# Shaping a minibinder for a DUF6221 family protein

A binder at this site had to cover exposed nonpolar side chains while accommodating the arginines and glutamates interspersed among them. The surface was mostly helical and belonged to a DUF6221 family protein from an unclassified Nocardiopsis.

Target sequence, possibly a single domain: MTRTDPHLGRSGTSMTIVEFLNARLDEEQAVARKARPGPWHADGEGAKVLDGAGSPVVEAGGSPDTARHIARHHPERVLREVALRRRMIQEIDEYTRFSGKRLDGELARQVLGALAGAYSDHPDHRAEWTV

Starting binder: MKLTSKERARAIMRGVPALLAEKMRREGVPLDPSYVDLIVQLAAVKAGIKVQDKLDSGDEEGLTFEELLRKAVEEAWDIAMEIYAEFSSSN

The 91-residue minibinder began with helix 1 against target E106, L107, Q110 and V111. Helix 2 ran along the target from R77 to Y95 and reached L103, while helix 3 met target R80 and L84. All structures were modeled, and their estimated effects on binding have not been tested experimentally. Each trial introduced mutations into the parent, meaning the best binder up to that point.

## 1. K46V

K46V, in helix 2, was predicted to be severely damaging. Binder K46 had formed a salt bridge with target E91, despite lying near the like charge of target R87. The mutant could not be placed reliably on the target. A short, uncharged valine cannot pair with glutamate, so the bridge probably mattered more than any relief from repulsion.

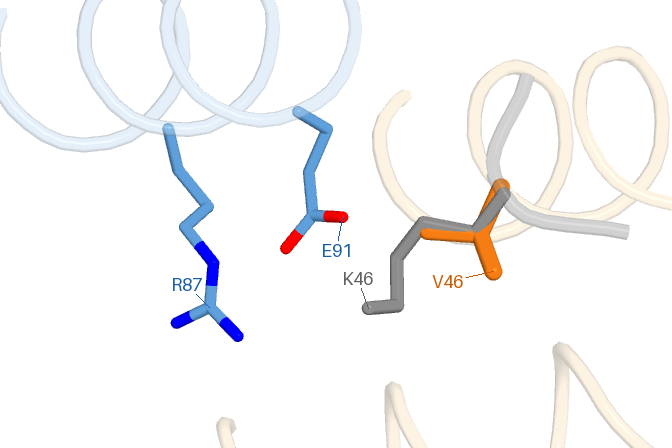
K46V beside target R87 and E91, with the old side chain in gray, the new one in orange and target residues in blue. Here and below, any dashes link polar atoms that lie close in one sampled model; a bond that most other predictions lack is treated as absent in the text.

## 2. Y35F/L38K/F87T

Y35F/L38K/F87T was predicted to be highly damaging, and no dependable binding arrangement emerged. In the parent, binder Y35 hydrogen-bonded to target R80, binder L38 lay against target E81, L84 and R85, and binder F87 covered target R80 and L84. Losing the hydroxyl, placing a charge beside leucine and removing an aromatic surface could each have contributed.

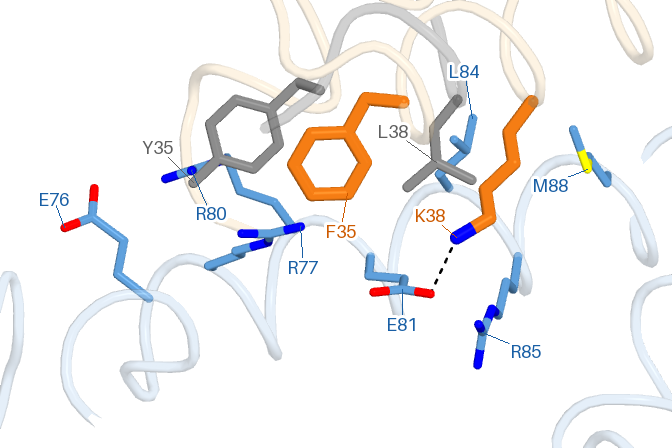
L38K and Y35F near target R77, R80, E81, L84 and R85.

## 3. P33N/L38F/I49Y

The combination P33N/L38F/I49Y was predicted to be very damaging. Binder P33, in a loop, had only grazed target R72. On helix 2, binder L38 had met target E81, L84 and R85, and binder I49 had rested on target Y95. Larger rings might have crowded this face, but the mutant's placement was too uncertain to tell.

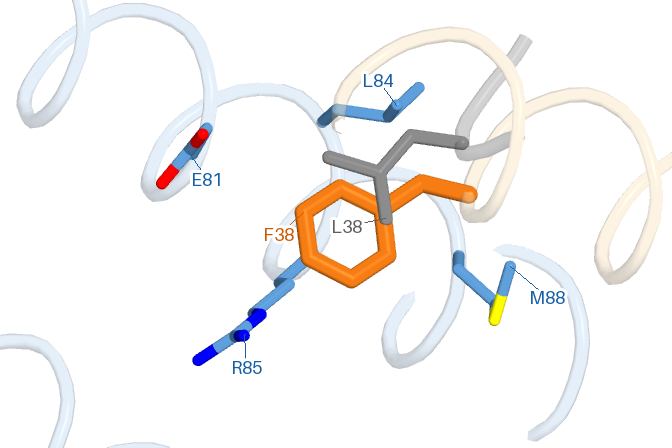
L38F among target E81, L84, R85 and M88.

## 4. K6S

In helix 1, K6S was predicted to be strongly damaging. Binder K6 had leaned against target E106, and the serine variant gave no trustworthy complex. Lysine's reach and its positive charge near an acidic residue may both have helped, although the parent showed no salt bridge there.

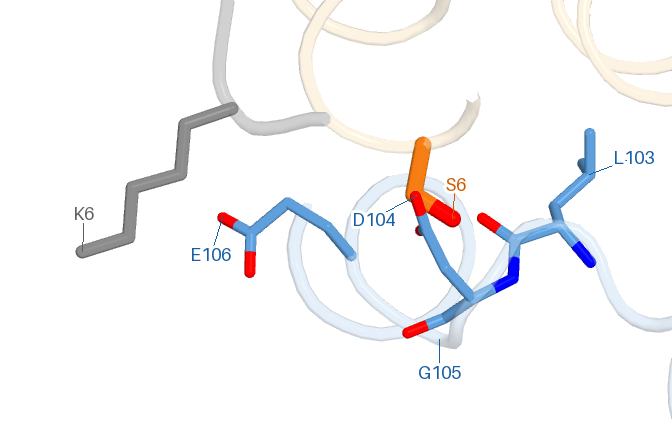
K6S overlaid on the parent's pose, near target L103, D104 and E106.

## 5. S34I/V45F/D56G

Together, the helix 2 mutations S34I/V45F/D56G were predicted to be damaging. Binder I34 made fuller contact with target R77 and E81 than serine had. Binder F45 retained target I92 and added Y95, L107 and A108. Meanwhile, D56G removed glancing contacts with target K101 and R102, and binder M13 lost target Q110. Glycine's poor helix propensity or the ring's bulk may have outweighed the extra packing.

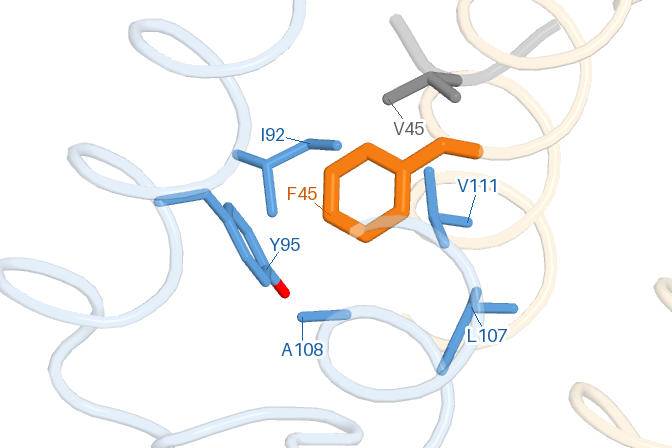
V45F with target I92, Y95, L107, A108 and V111.

## 6. K6H

K6H was predicted to be severely damaging. With the binder's lysine gone from beside target E106, the complex again lacked a well-defined arrangement. Histidine is larger than serine but usually neutral and shorter than lysine, so both results suggested a preference for a long, positive side chain.

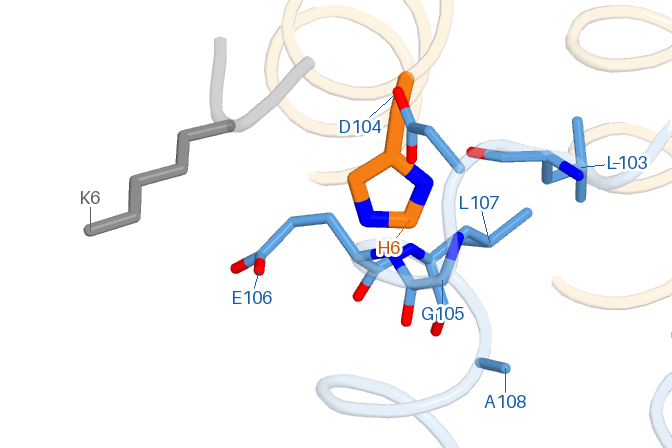
K6H superimposed on the parent's pose, alongside target D104, E106 and L107.

## 7. F87M

On helix 3, F87M was predicted to be tolerated, with essentially no change. Binder M87 covered target R80 and L84 as phenylalanine had, suggesting that a large nonpolar side chain sufficed without a ring. Binder K46 also no longer lay close to target R87. With no net gain, the starting design remained the parent.

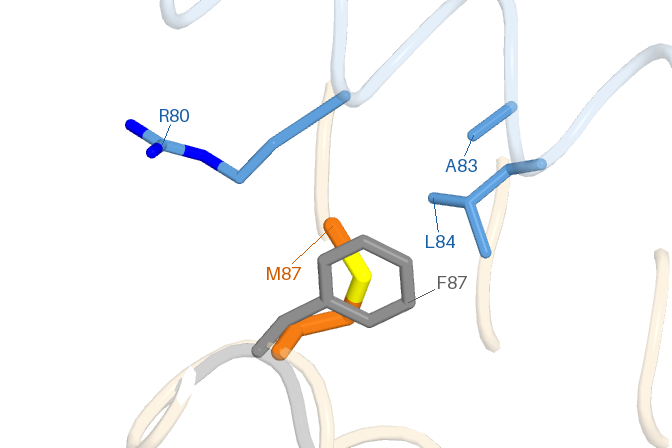
F87M next to target R80, A83 and L84.

## 8. A9T

A9T was predicted to be advantageous and was carried forward. On helix 1, binder A9 had touched only target E106. Threonine also reached target L107 and Q110 and hydrogen-bonded to the L107 backbone, so its added methyl and hydroxyl plausibly secured the helix. Elsewhere, binder N91 gained a hydrogen bond to target R80, and binder K46 was no longer near target R87.

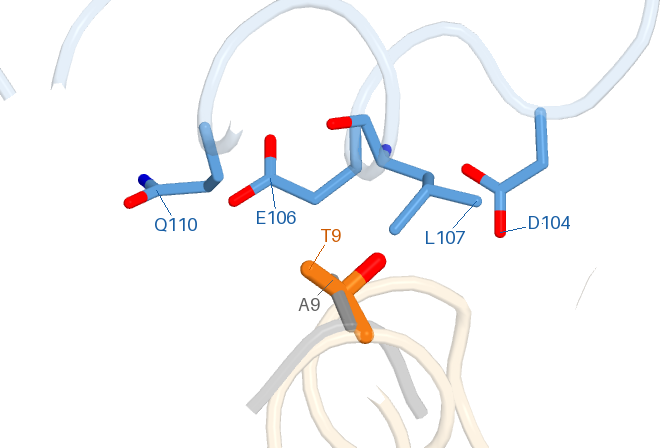
A9T with target D104, E106, L107 and Q110.

## 9. M13Y/D32R/D56E

M13Y/D32R/D56E was predicted to be highly damaging. Binder M13 had contacted target Q110 and V111, whereas tyrosine kept only V111. In the binder loop, D32R replaced salt bridges to target R72 and R77 with no lasting contact, and binder position 56 stayed marginal. Binder Y35 gained target L84, but binder N91 lost its hydrogen bond. Repulsion between arginines and a poorly fitting tyrosine were both possible causes.

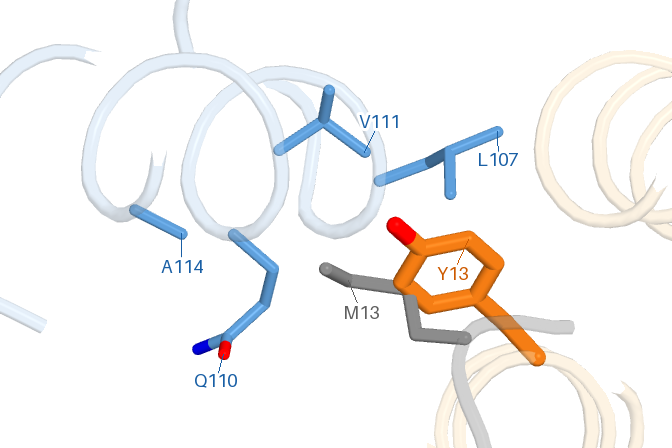
M13Y facing target L107, Q110, V111 and A114.

## 10. D32Y

Predicted to be advantageous, D32Y joined A9T in the parent. Binder Y32 gave up the salt bridges to target R72 and R77 and merely brushed R72. Binder S34 gained a hydrogen bond to target E81, and binder I49 reached target L107. However, binder Y35, V45 and N91 lost their respective contacts with target R77, I92 and R80. These exchanges did not clearly explain the gain, but the loop's salt bridges appeared dispensable.

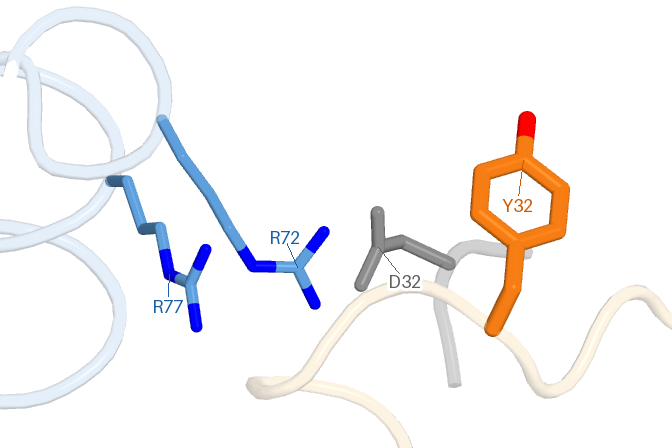
D32Y near target R72 and R77.

## 11. T9A

The reversion T9A was predicted to be strongly damaging. Binder A9 kept neither threonine's packing against target E106, L107 and Q110 nor its backbone hydrogen bond. Binder S5, K6 and I12 also lost their partners, while binder K6 and R10 took up contacts with target D104. This suggested that threonine had held helix 1 in register, and it was retained.

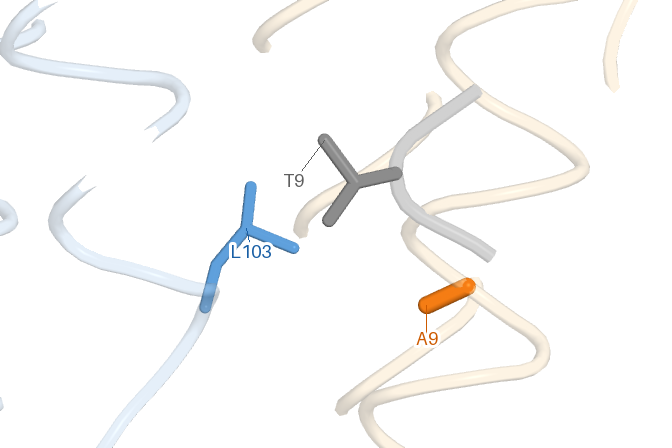
T9A near target L103, with the parent binder laid onto the new pose.

## 12. M13T

M13T was predicted to be tolerated, with a neutral effect that left the parent in place. Binder M13 had nestled against target L107, Q110 and V111, whereas threonine only skimmed L107 and V111. Methionine's packing therefore seemed to contribute little overall.

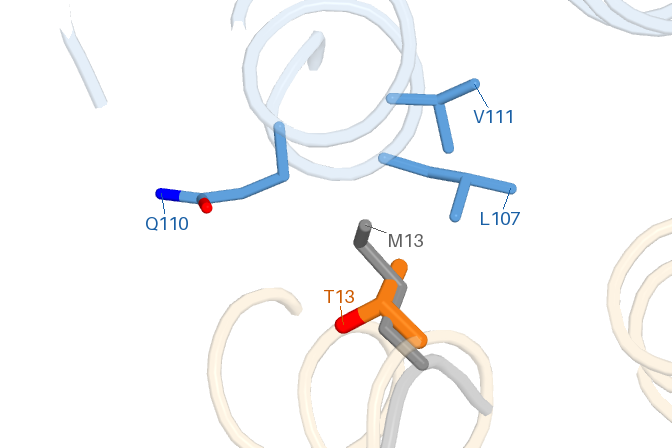
M13T opposite target L107, Q110 and V111.

## 13. K6Y/Y32T/L38A

K6Y/Y32T/L38A was predicted to be very damaging and yielded no reliable complex. It removed the binder lysine beside target E106, replaced the loop tyrosine near target R72, and shortened the leucine that met target E81, L84 and R85. Given the earlier single mutations at binder K6, that change might have sufficed, so the cost of L38A remained unknown.

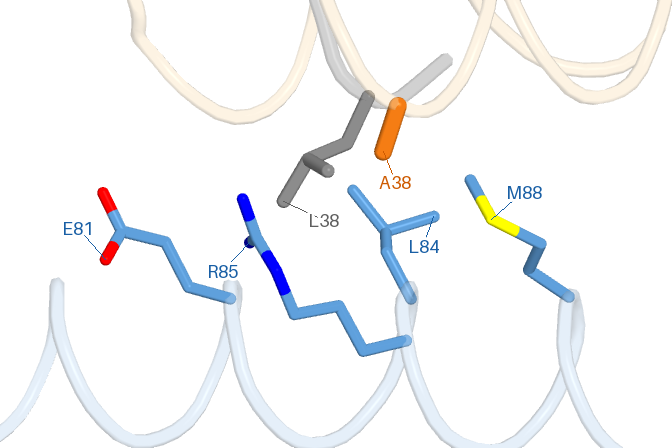
L38A with target E81, L84, R85 and M88.

## 14. M13T/V45L/Q52L

M13T/V45L/Q52L was predicted to be advantageous, and all three mutations entered the parent. Binder V45 had been resting on target M88. Leucine instead reached target E91, I92, L107 and V111, while binder Q41 took over contact with M88. Binder T13 again touched only lightly, and binder position 52 had no persistent contact before or after. Since M13T alone had been neutral, better filling of this largely nonpolar patch by leucine was a plausible explanation, though V45L was never separated from Q52L.

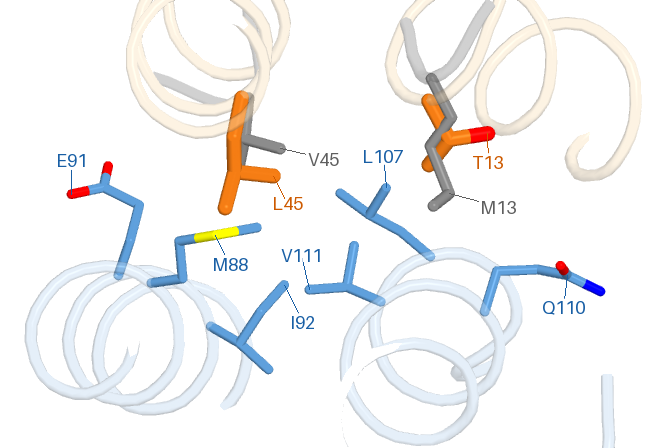
V45L and M13T among target M88, E91, I92, L107 and V111.

## 15. K6E/L42I/N91E

The mutations K6E/L42I/N91E were predicted to be damaging and were not kept. Binder I42 added target L84 to leucine's contacts with R87 and M88, and binder E91 exchanged a hydrogen bond to target R80 for a salt bridge. Binder E6, however, scarcely reached target E106. Placing like charges together there may have outweighed the new contacts.

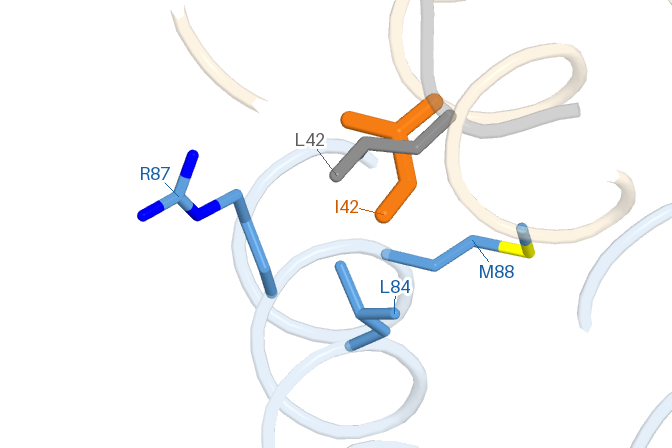
L42I beside target L84, R87 and M88.

## 16. L38F/I83E/E86I

L38F/I83E/E86I was predicted to be severely damaging. Binder F38 kept target L84 and R85 but lost E81. On helix 3, the salt bridge to target R87 moved from binder position 86 to the previously peripheral position 83. Binder Y35 and I49 lost target L84 and L107, respectively, and binder K46 again lay near target R87. Either the ring or the relocated bridge could have unsettled helix 2.

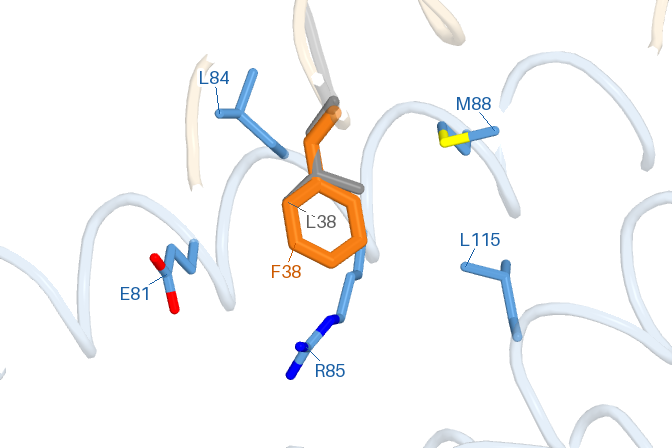
L38F with target E81, L84, R85, M88 and L115.

## The resulting design

The best design came from trial 14 and carried A9T/M13T/D32Y/V45L/Q52L. Relative to the start, this set was predicted to be strongly advantageous.

Final binder: MKLTSKERTRAITRGVPALLAEKMRREGVPLYPSYVDLIVQLAALKAGIKVLDKLDSGDEEGLTFEELLRKAVEEAWDIAMEIYAEFSSSN

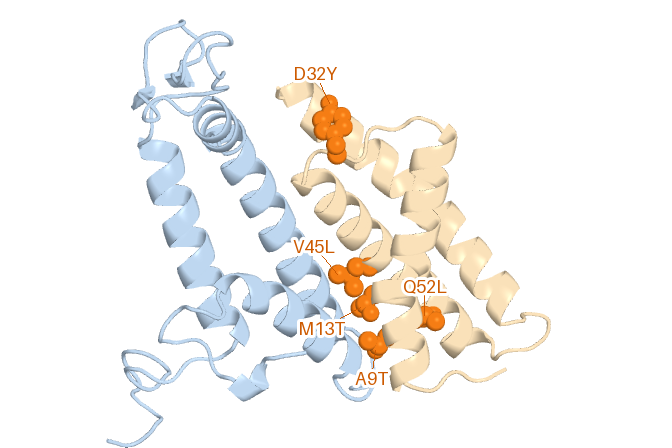
The whole final complex, with the target in pale blue, the binder in pale orange and side chains that differ from the start as orange spheres.

## What the predictions favored

On binder helix 1, the predictions favored lysine at position 6 beside target E106 and threonine at position 9, hydrogen-bonded to the target L107 backbone. Binder I12 added packing, while position 13 accepted methionine or threonine.

On helix 2, the favored binder laid Y35, L38, I39, L42, L45 and I49 across target L84, M88, I92, Y95, L107 and V111. This mostly aliphatic face was bordered by polar pairings, notably binder K46 with target E91, and binder S34 with target R77 and E81. On helix 3, binder position 87 accepted phenylalanine or methionine, and binder E86 paired with target R87. In the binder loop, tyrosine was preferred to aspartate at position 32, for unclear reasons.

The clearest changes to avoid were serine or histidine at binder position 6, alanine at 9 and valine at 46. Replacing binder L38 or putting aromatic rings at positions 13, 45 or 49 was also disfavored, although that evidence came only from combined mutations.